Q: A proline stands in a loop of the target, a DUF3168 domain-containing protein, beside a site that also takes in a helix and some strand residues. What suits this surface in an 84-residue minibinder?

The target sequence: MADLQSALFSRLTTALSGSIGTRAYWSKVPQGAAMPYLRMQTVSDPRPEHLGGYDESRITRVQVDVFSRSYAEARAISESIISAVAQPATVAGVKFGRTKAEGPRDLGEDVEGVGYVHRLSLDLLAEHSLA

The starting binder: SRQEEVVDRFQTLLDAIFSLLLKIEENPKAKKFSSEYMRKFIDIVQAFQNAAADGSMSEEQKREIWRQIMRLKNALERILEEAQ

Predicted starting complex, target first:
Amino acid sequence: MADLQSALFSRLTTALSGSIGTRAYWSKVPQGAAMPYLRMQTVSDPRPEHLGGYDESRITRVQVDVFSRSYAEARAISESIISAVAQPATVAGVKFGRTKAEGPRDLGEDVEGVGYVHRLSLDLLAEHSLA
Amino acid sequence: SRQEEVVDRFQTLLDAIFSLLLKIEENPKAKKFSSEYMRKFIDIVQAFQNAAADGSMSEEQKREIWRQIMRLKNALERILEEAQ
């Protein structure tokens, strides 16, 4: 069944496979996952203000965090995400409009047992509907 | 560590299976299966990440995830084979 989670996963991993492979995780991250990787979280999924204008389409706000040991790598990945979602596309049965990206926000921190981990956080406003 | 090695092994398998999904998307005869199998793939990824998020995976969890991975891999290979 087509849905936003699988379609966005596909879109981002296709664009970023050379850097993250398929290490794009919804909500939870496996303990011990190799960096770089993405964590994706739905922040809000509001209904359209008027159903008549957007009966089958809605905008979901998705937070995408890029985790890396390298700032330059995290930055490049964040820029690739912004580029990958900028134009309309149909992916895995989902029709995306132009996706607005907000950020990135630099939320890096020292992690016990690991050292400093860069975290660049984007909010994607993903307009989508079933294709 | 052992957890890191287990996670790396499963992740490597998932990466390889994703390349098959990309081949399905690129093949006109197979692409009609793309959304269905992408959902199945993400379900396995989610099962894997949930099993590995709270600590070391149990032997039962490893067997179940491995079984799901192999089932998907075999299905994708058959689809691509029939589409040739």

A: That proline is the target's Pro30. The binder spans the site with two helices, and each trial makes swaps in the best design so far. Every structure and outcome here is a prediction, with no measurement behind it.

Q: What does valine in place of Ile42, on the binder's second helix, do?

A: It is predicted to boost binding, and is carried forward. Both side chains rest against the target's helical Ser6 and Phe9. Valine may fit more easily with one carbon fewer, but the unchanged contacts don't settle it.

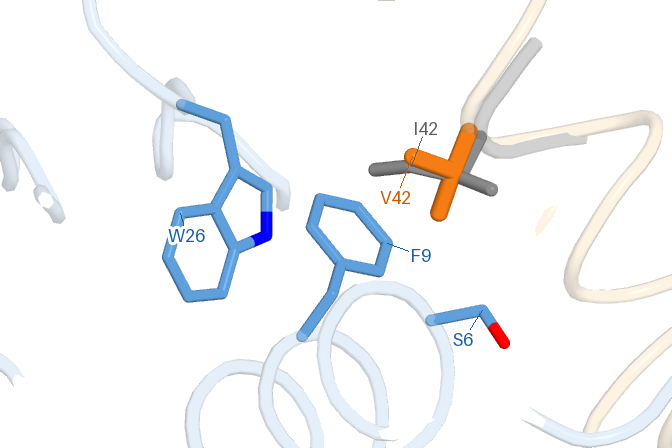
Valine in place of Ile42 near Ser6, Phe9 and Trp26, with the old side chain gray, the new one orange and target residues blue. Only one of the repeated predictions is pictured each time, with dashes for its possible hydrogen bonds; some don't hold up in repeat predictions, and the text doesn't count them.

Q: How about phenylalanine in place of Ser35, with asparagine in place of Phe41?

A: The predicted loss is large, and no reliable pose emerges. Ser35 sits against the target's Ala2 and Ala92, and Phe41 against its Phe9 and Thr22. Crowding at the first spot or lost nonpolar cover at the second could be responsible.

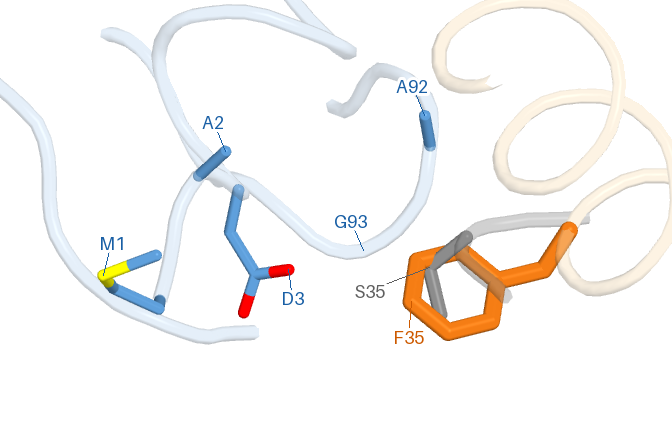
Phenylalanine in place of Ser35, near the target's Ala2 and Ala92.

Q: And lysine in place of Phe48?

A: The modelled interface deteriorates sharply, leaving the binder's placement uncertain. Phe48 lies against the target's Pro30. Aromatic faces pair well with proline rings, and a flexible, charged chain is probably a poor substitute.

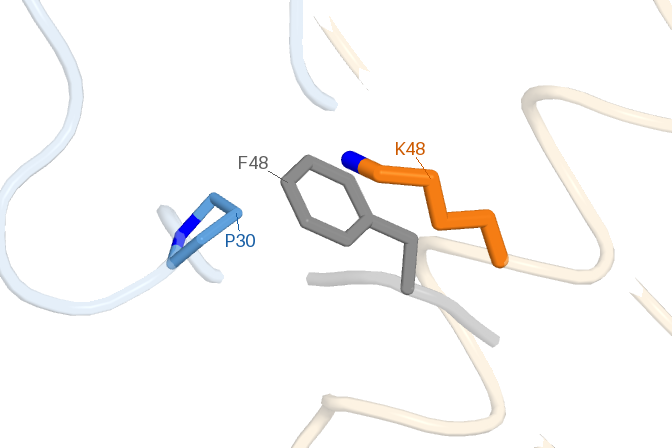
Lysine in place of Phe48, beside the target's Pro30.

Q: What about lysine in place of Val7 and histidine in place of Gln46?

A: Predicted affinity decreases greatly, with no dependable pose. Val7 reaches the target's Pro30 from the first helix, while Gln46 only grazes its Gln5 and Trp26. A charge beside the proline is a plausible cause, though the swaps aren't separated.

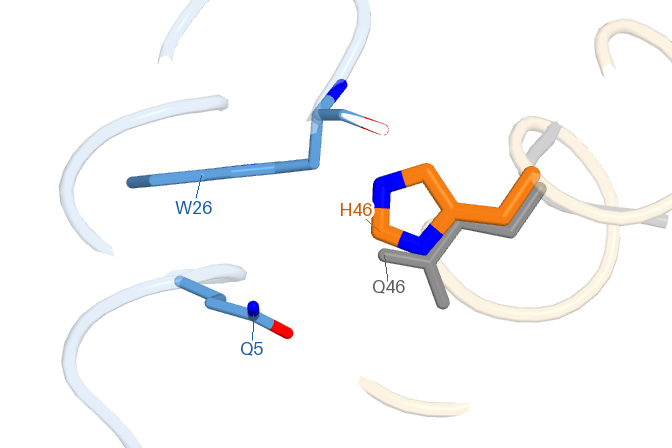
Histidine in place of Gln46, laid onto the earlier pose near the target's Gln5 and Trp26.

Q: Suppose the first helix takes aspartate in place of Glu4 and threonine in place of Leu14?

A: That design is far inferior by the score and cannot be placed with confidence. Glu4 leans on the target's Gly32, and Leu14 just brushes its Thr22. Both replacements are shorter and less favorable to helices, which might cost reach or stability.

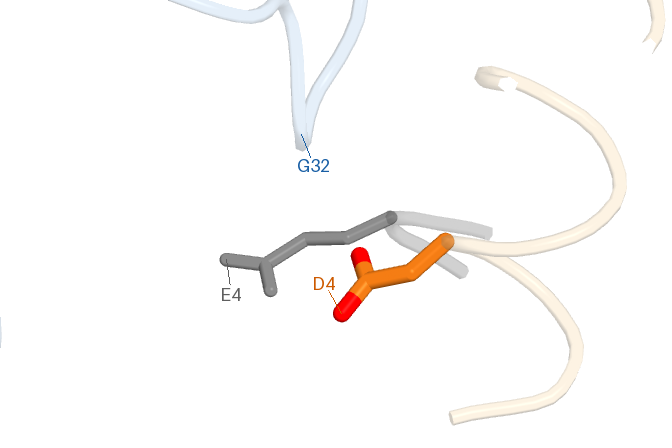
Aspartate in place of Glu4, by the target's Gly32.

Q: What comes of tyrosine in place of Phe48, with arginine in place of Ala53?

A: A large predicted loss, with the pose in doubt. Tyrosine keeps the ring that meets the target's Pro30 but adds a hydroxyl. Arginine brings bulk and positive charge to where Ala53 touches the target's Lys28. Either could be at fault.

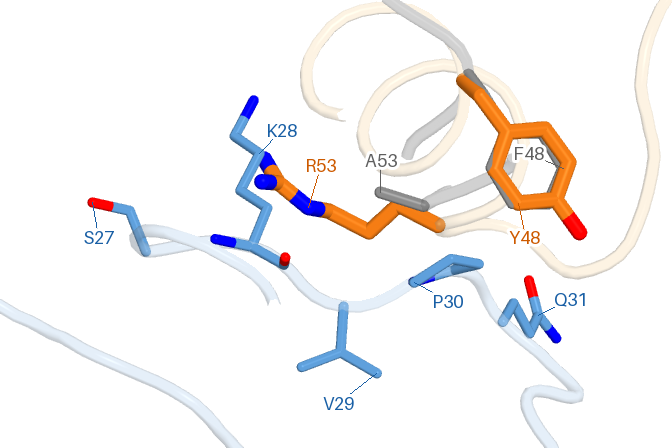
Tyrosine in place of Phe48 and arginine in place of Ala53, laid onto the earlier pose near the target's Lys28 and Pro30.

Q: How do asparagine in place of Phe18 and asparagine in place of Ala52 fare?

A: They are predicted to diminish binding severely, and no trustworthy pose remains. Phe18 covers the target's Phe9, Thr13 and Thr22. Ala52 touches its Pro30 and hydrogen-bonds to Gln31, backbone to backbone. Polar amides probably serve such nonpolar packing poorly.

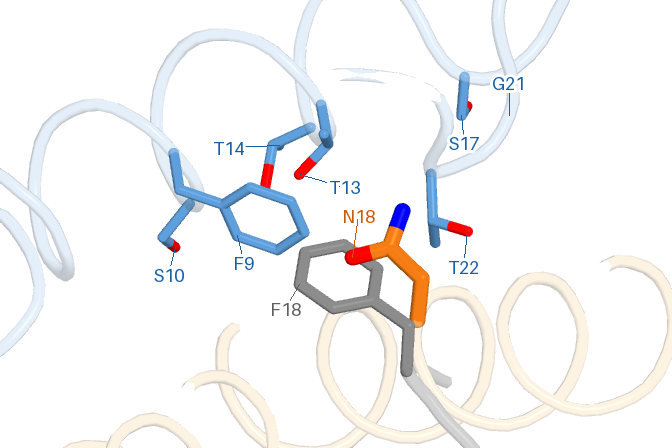
Asparagine in place of Phe18, near the target's Phe9, Thr13 and Thr22.

Q: And histidine in place of Leu22, with isoleucine in place of Val42?

A: Predicted affinity decreases. Histidine lacks leucine's steady contact with the target's Thr14, while isoleucine still meets its Ser6 and Phe9. Undoing the earlier valine swap probably accounts for at least part of the loss.

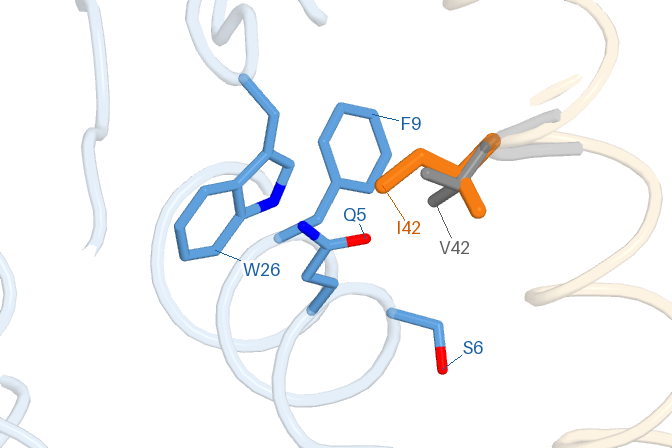
Isoleucine in place of Val42, near the target's Ser6 and Phe9.

Q: What happens with arginine in place of Phe18 and tyrosine in place of Phe41?

A: The modelled interface deteriorates greatly, and the pose becomes unreliable. Both phenylalanines press on the target's Phe9 and Thr22. Burying a charge or a hydroxyl there is likely costly, though neither is tested alone.

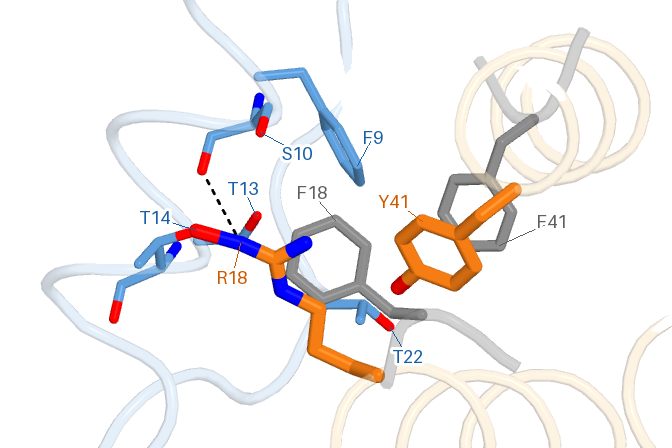
Arginine in place of Phe18 and tyrosine in place of Phe41, around the target's Phe9 and Thr22.

Q: What about asparagine in place of Arg39?

A: The swap brings a large predicted loss. Arginine forms a salt bridge with the target's Asp3 and a hydrogen bond to its Gln5. Asparagine bonds instead to the target's Ser6 and Met1 backbone, and the binder's Ser35 and Met38 lose touch with Ala92 on the target. A short, neutral amide apparently cannot replace the long, charged side chain.

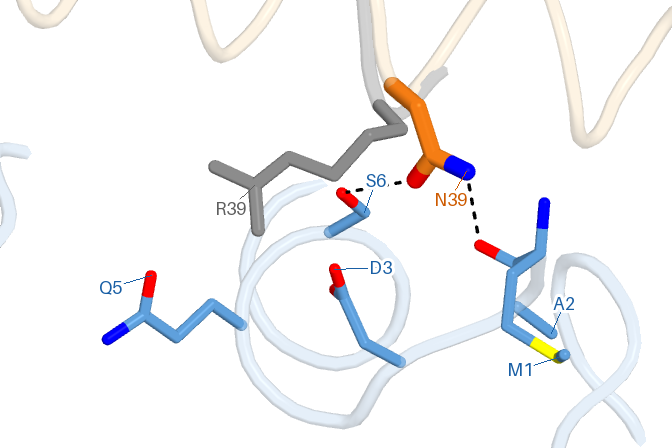
Asparagine in place of Arg39, among the target's Met1, Asp3, Gln5 and Ser6.

Q: And leucine in place of Phe48, with glutamine in place of Asn50?

A: The pair is predicted to diminish binding greatly, with no credible pose. Asn50 hardly reaches the target's Lys28, so suspicion falls on leucine, which is nonpolar but offers the target's Pro30 no flat face.

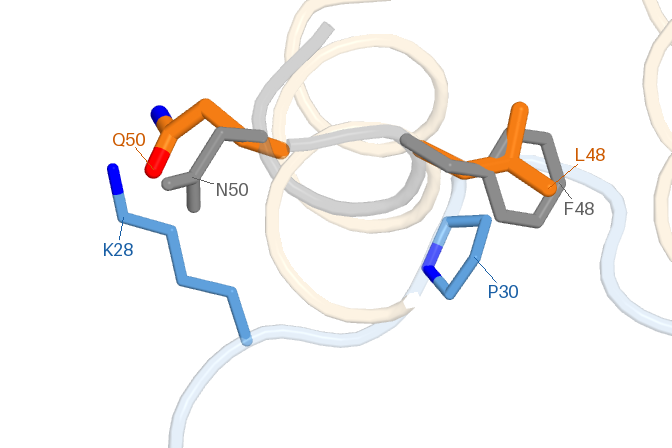
Leucine in place of Phe48 and glutamine in place of Asn50, laid onto the earlier pose near the target's Lys28 and Pro30.

Q: What does methionine in place of Gln11 do?

A: Predicted affinity decreases steeply, and the placement is uncertain. From the first helix, Gln11 hydrogen-bonds to the target's Thr22 and Tyr25 and lies along its Arg23. Methionine cannot supply those bonds, which this particular design may depend on.

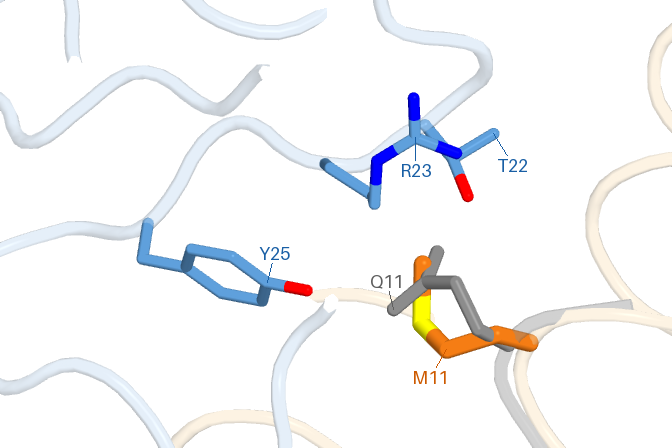
Methionine in place of Gln11, near the target's Thr22, Arg23 and Tyr25.

Q: How about methionine in place of Leu14 and methionine in place of Ser35?

A: The result is inferior by the score. Position 14 still only skims the target's Thr22, and Met35 keeps the target's Ala92 but loses its Ala2. Elsewhere, the binder's Met38, Val45 and Gly55 part from the target's Ala92, Tyr25 and Gln31, respectively, suggesting a shifted fit.

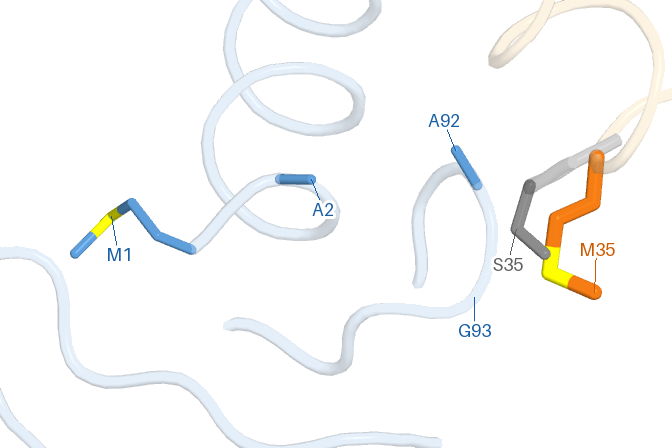
Methionine in place of Ser35, near the target's Ala2 and Ala92.

Q: And glutamine in place of Leu22, with glutamine in place of Val45?

A: The modelled interface improves, and both swaps are kept. Val45 touches the target's Tyr25. Gln45 retains that, adds the target's Phe9, and hydrogen-bonds to the backbone of its Thr22 and Ala24. The binder's Gln22 largely withdraws from the target's Thr14. The longer reach and amide at 45 seem the likelier source of the gain, though no trial isolates them.

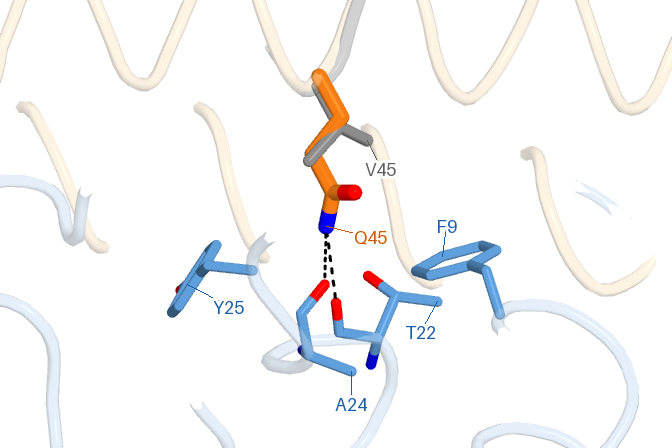
Glutamine in place of Val45, among the target's Phe9, Thr22, Ala24 and Tyr25.

Q: What follows from arginine in place of Gln11 and methionine in place of Phe48?

A: A large predicted loss. Arg11 gives up glutamine's hydrogen bonds and scarcely reaches the target's Tyr25, while Met48 has no stable contact. The binder's Gln3, Glu4 and Val7 also let go of the target's Pro30 loop. A new bond from the binder's Glu25 to the target's Ala92 backbone does not make up for this.

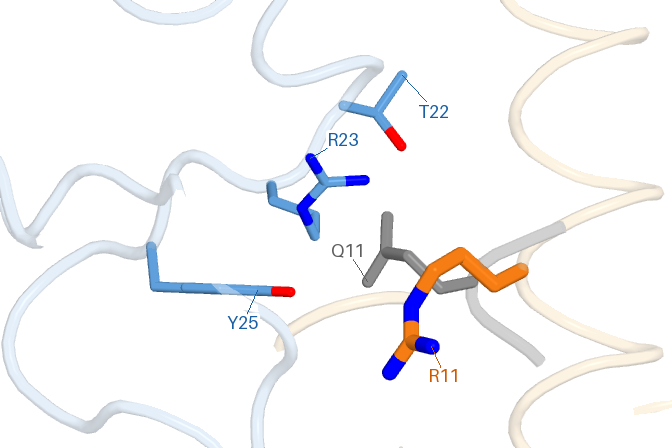
Arginine in place of Gln11, near the target's Thr22, Arg23 and Tyr25.

Q: What about serine in place of Gln49, with isoleucine in place of Met57?

A: Predicted affinity increases, making this the best design so far. Serine keeps the hydrogen bond to the target's Lys28 backbone and the contact with its Pro30, but drops Tyr25 and the bond to Trp26. The binder's Gln46 now settles against that tryptophan, perhaps given room by serine. Loop position 57 has no steady target contact before or after, so the contacts leave its share unexplained.

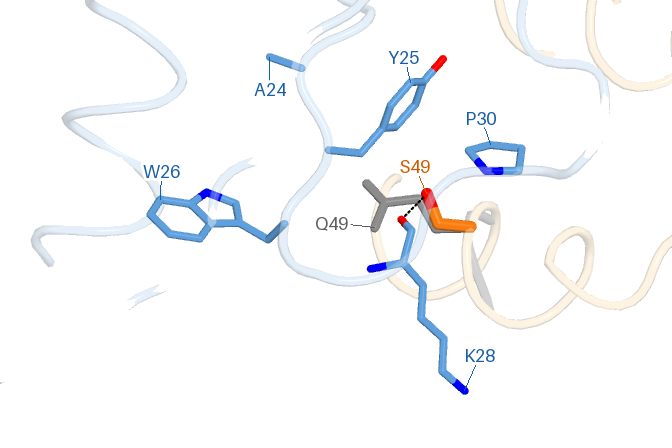
Serine in place of Gln49, near the target's Trp26, Lys28 and Pro30.

Q: And methionine in place of Phe41, with phenylalanine in place of Ala52?

A: Predicted binding is about level, and the swaps are not kept. Met41 still meets the target's Phe9 and Thr22, and Phe52 preserves alanine's contacts with its Pro30 and Gln31. The binder's Gln11 and Phe18 gain some packing, while its Ser49 leaves the proline. Both positions seem to tolerate these nonpolar alternatives.

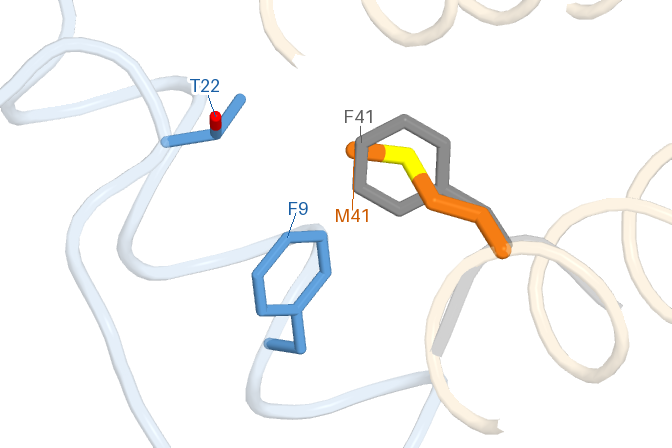
Methionine in place of Phe41, against the target's Phe9 and Thr22.

Q: How does methionine in place of Gln11 fare alongside leucine in place of Asp54?

A: The modelled interface holds roughly steady, and neither swap is carried forward. Met11 trades hydrogen bonds for packing against the target's Thr22, Arg23 and Tyr25. Loop position 54 still barely reaches the target's Gln31, and the binder's Ser49 loses its bond to the target's Lys28. Methionine's earlier large loss thus depends on context. Gln45 may now secure this region, but other residues differ too.

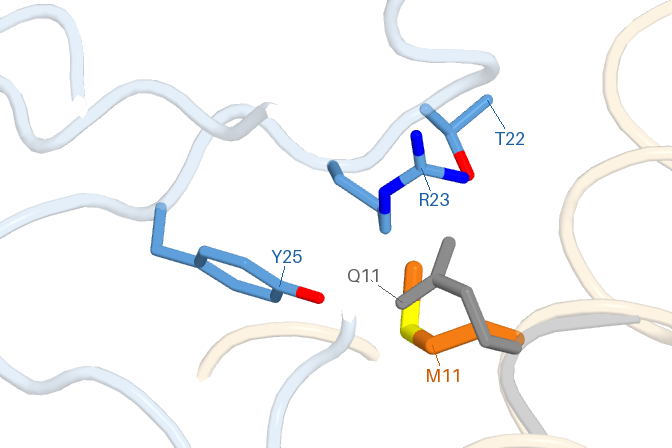
Methionine in place of Gln11, beside the target's Thr22, Arg23 and Tyr25.

Q: Which design is best overall?

A: The one carrying Gln22, Val42, Gln45, Ser49 and Ile57. It is far superior to the start by the score, and its interface is predicted with confidence.

Its sequence: SRQEEVVDRFQTLLDAIFSLLQKIEENPKAKKFSSEYMRKFVDIQQAFSNAAADGSISEEQKREIWRQIMRLKNALERILEEAQ

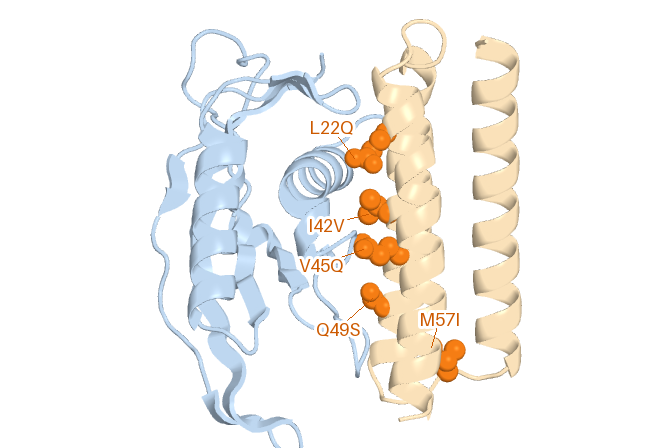
The final complex, with the target pale blue, the binder pale orange and side chains that differ from the start as orange spheres.

Q: What does this target want from a binder?

A: The predictions favor nonpolar cover over two patches. The target's Pro30 takes the binder's Phe48, flanked by Val7 and Ala52, and every design that replaces Phe48 fares much worse. The target's Phe9 takes Phe18, Met38, Phe41 and Val42, with valine preferred to isoleucine at 42 and methionine apparently acceptable at 41.

They also favor polar groups with definite partners: Arg39 for the target's Asp3, Gln45 for the backbone of its Thr22 and Ala24, and a small Ser49 for its Lys28 backbone. Gln11 is the safer choice facing the target's Thr22 and Tyr25, although methionine passes in one setting.

The changes to avoid are losing the ring at 48 or the arginine at 39 and, on the weaker evidence of paired swaps, adding bulk at 35 or putting polar or charged groups at 7, 18 or 41.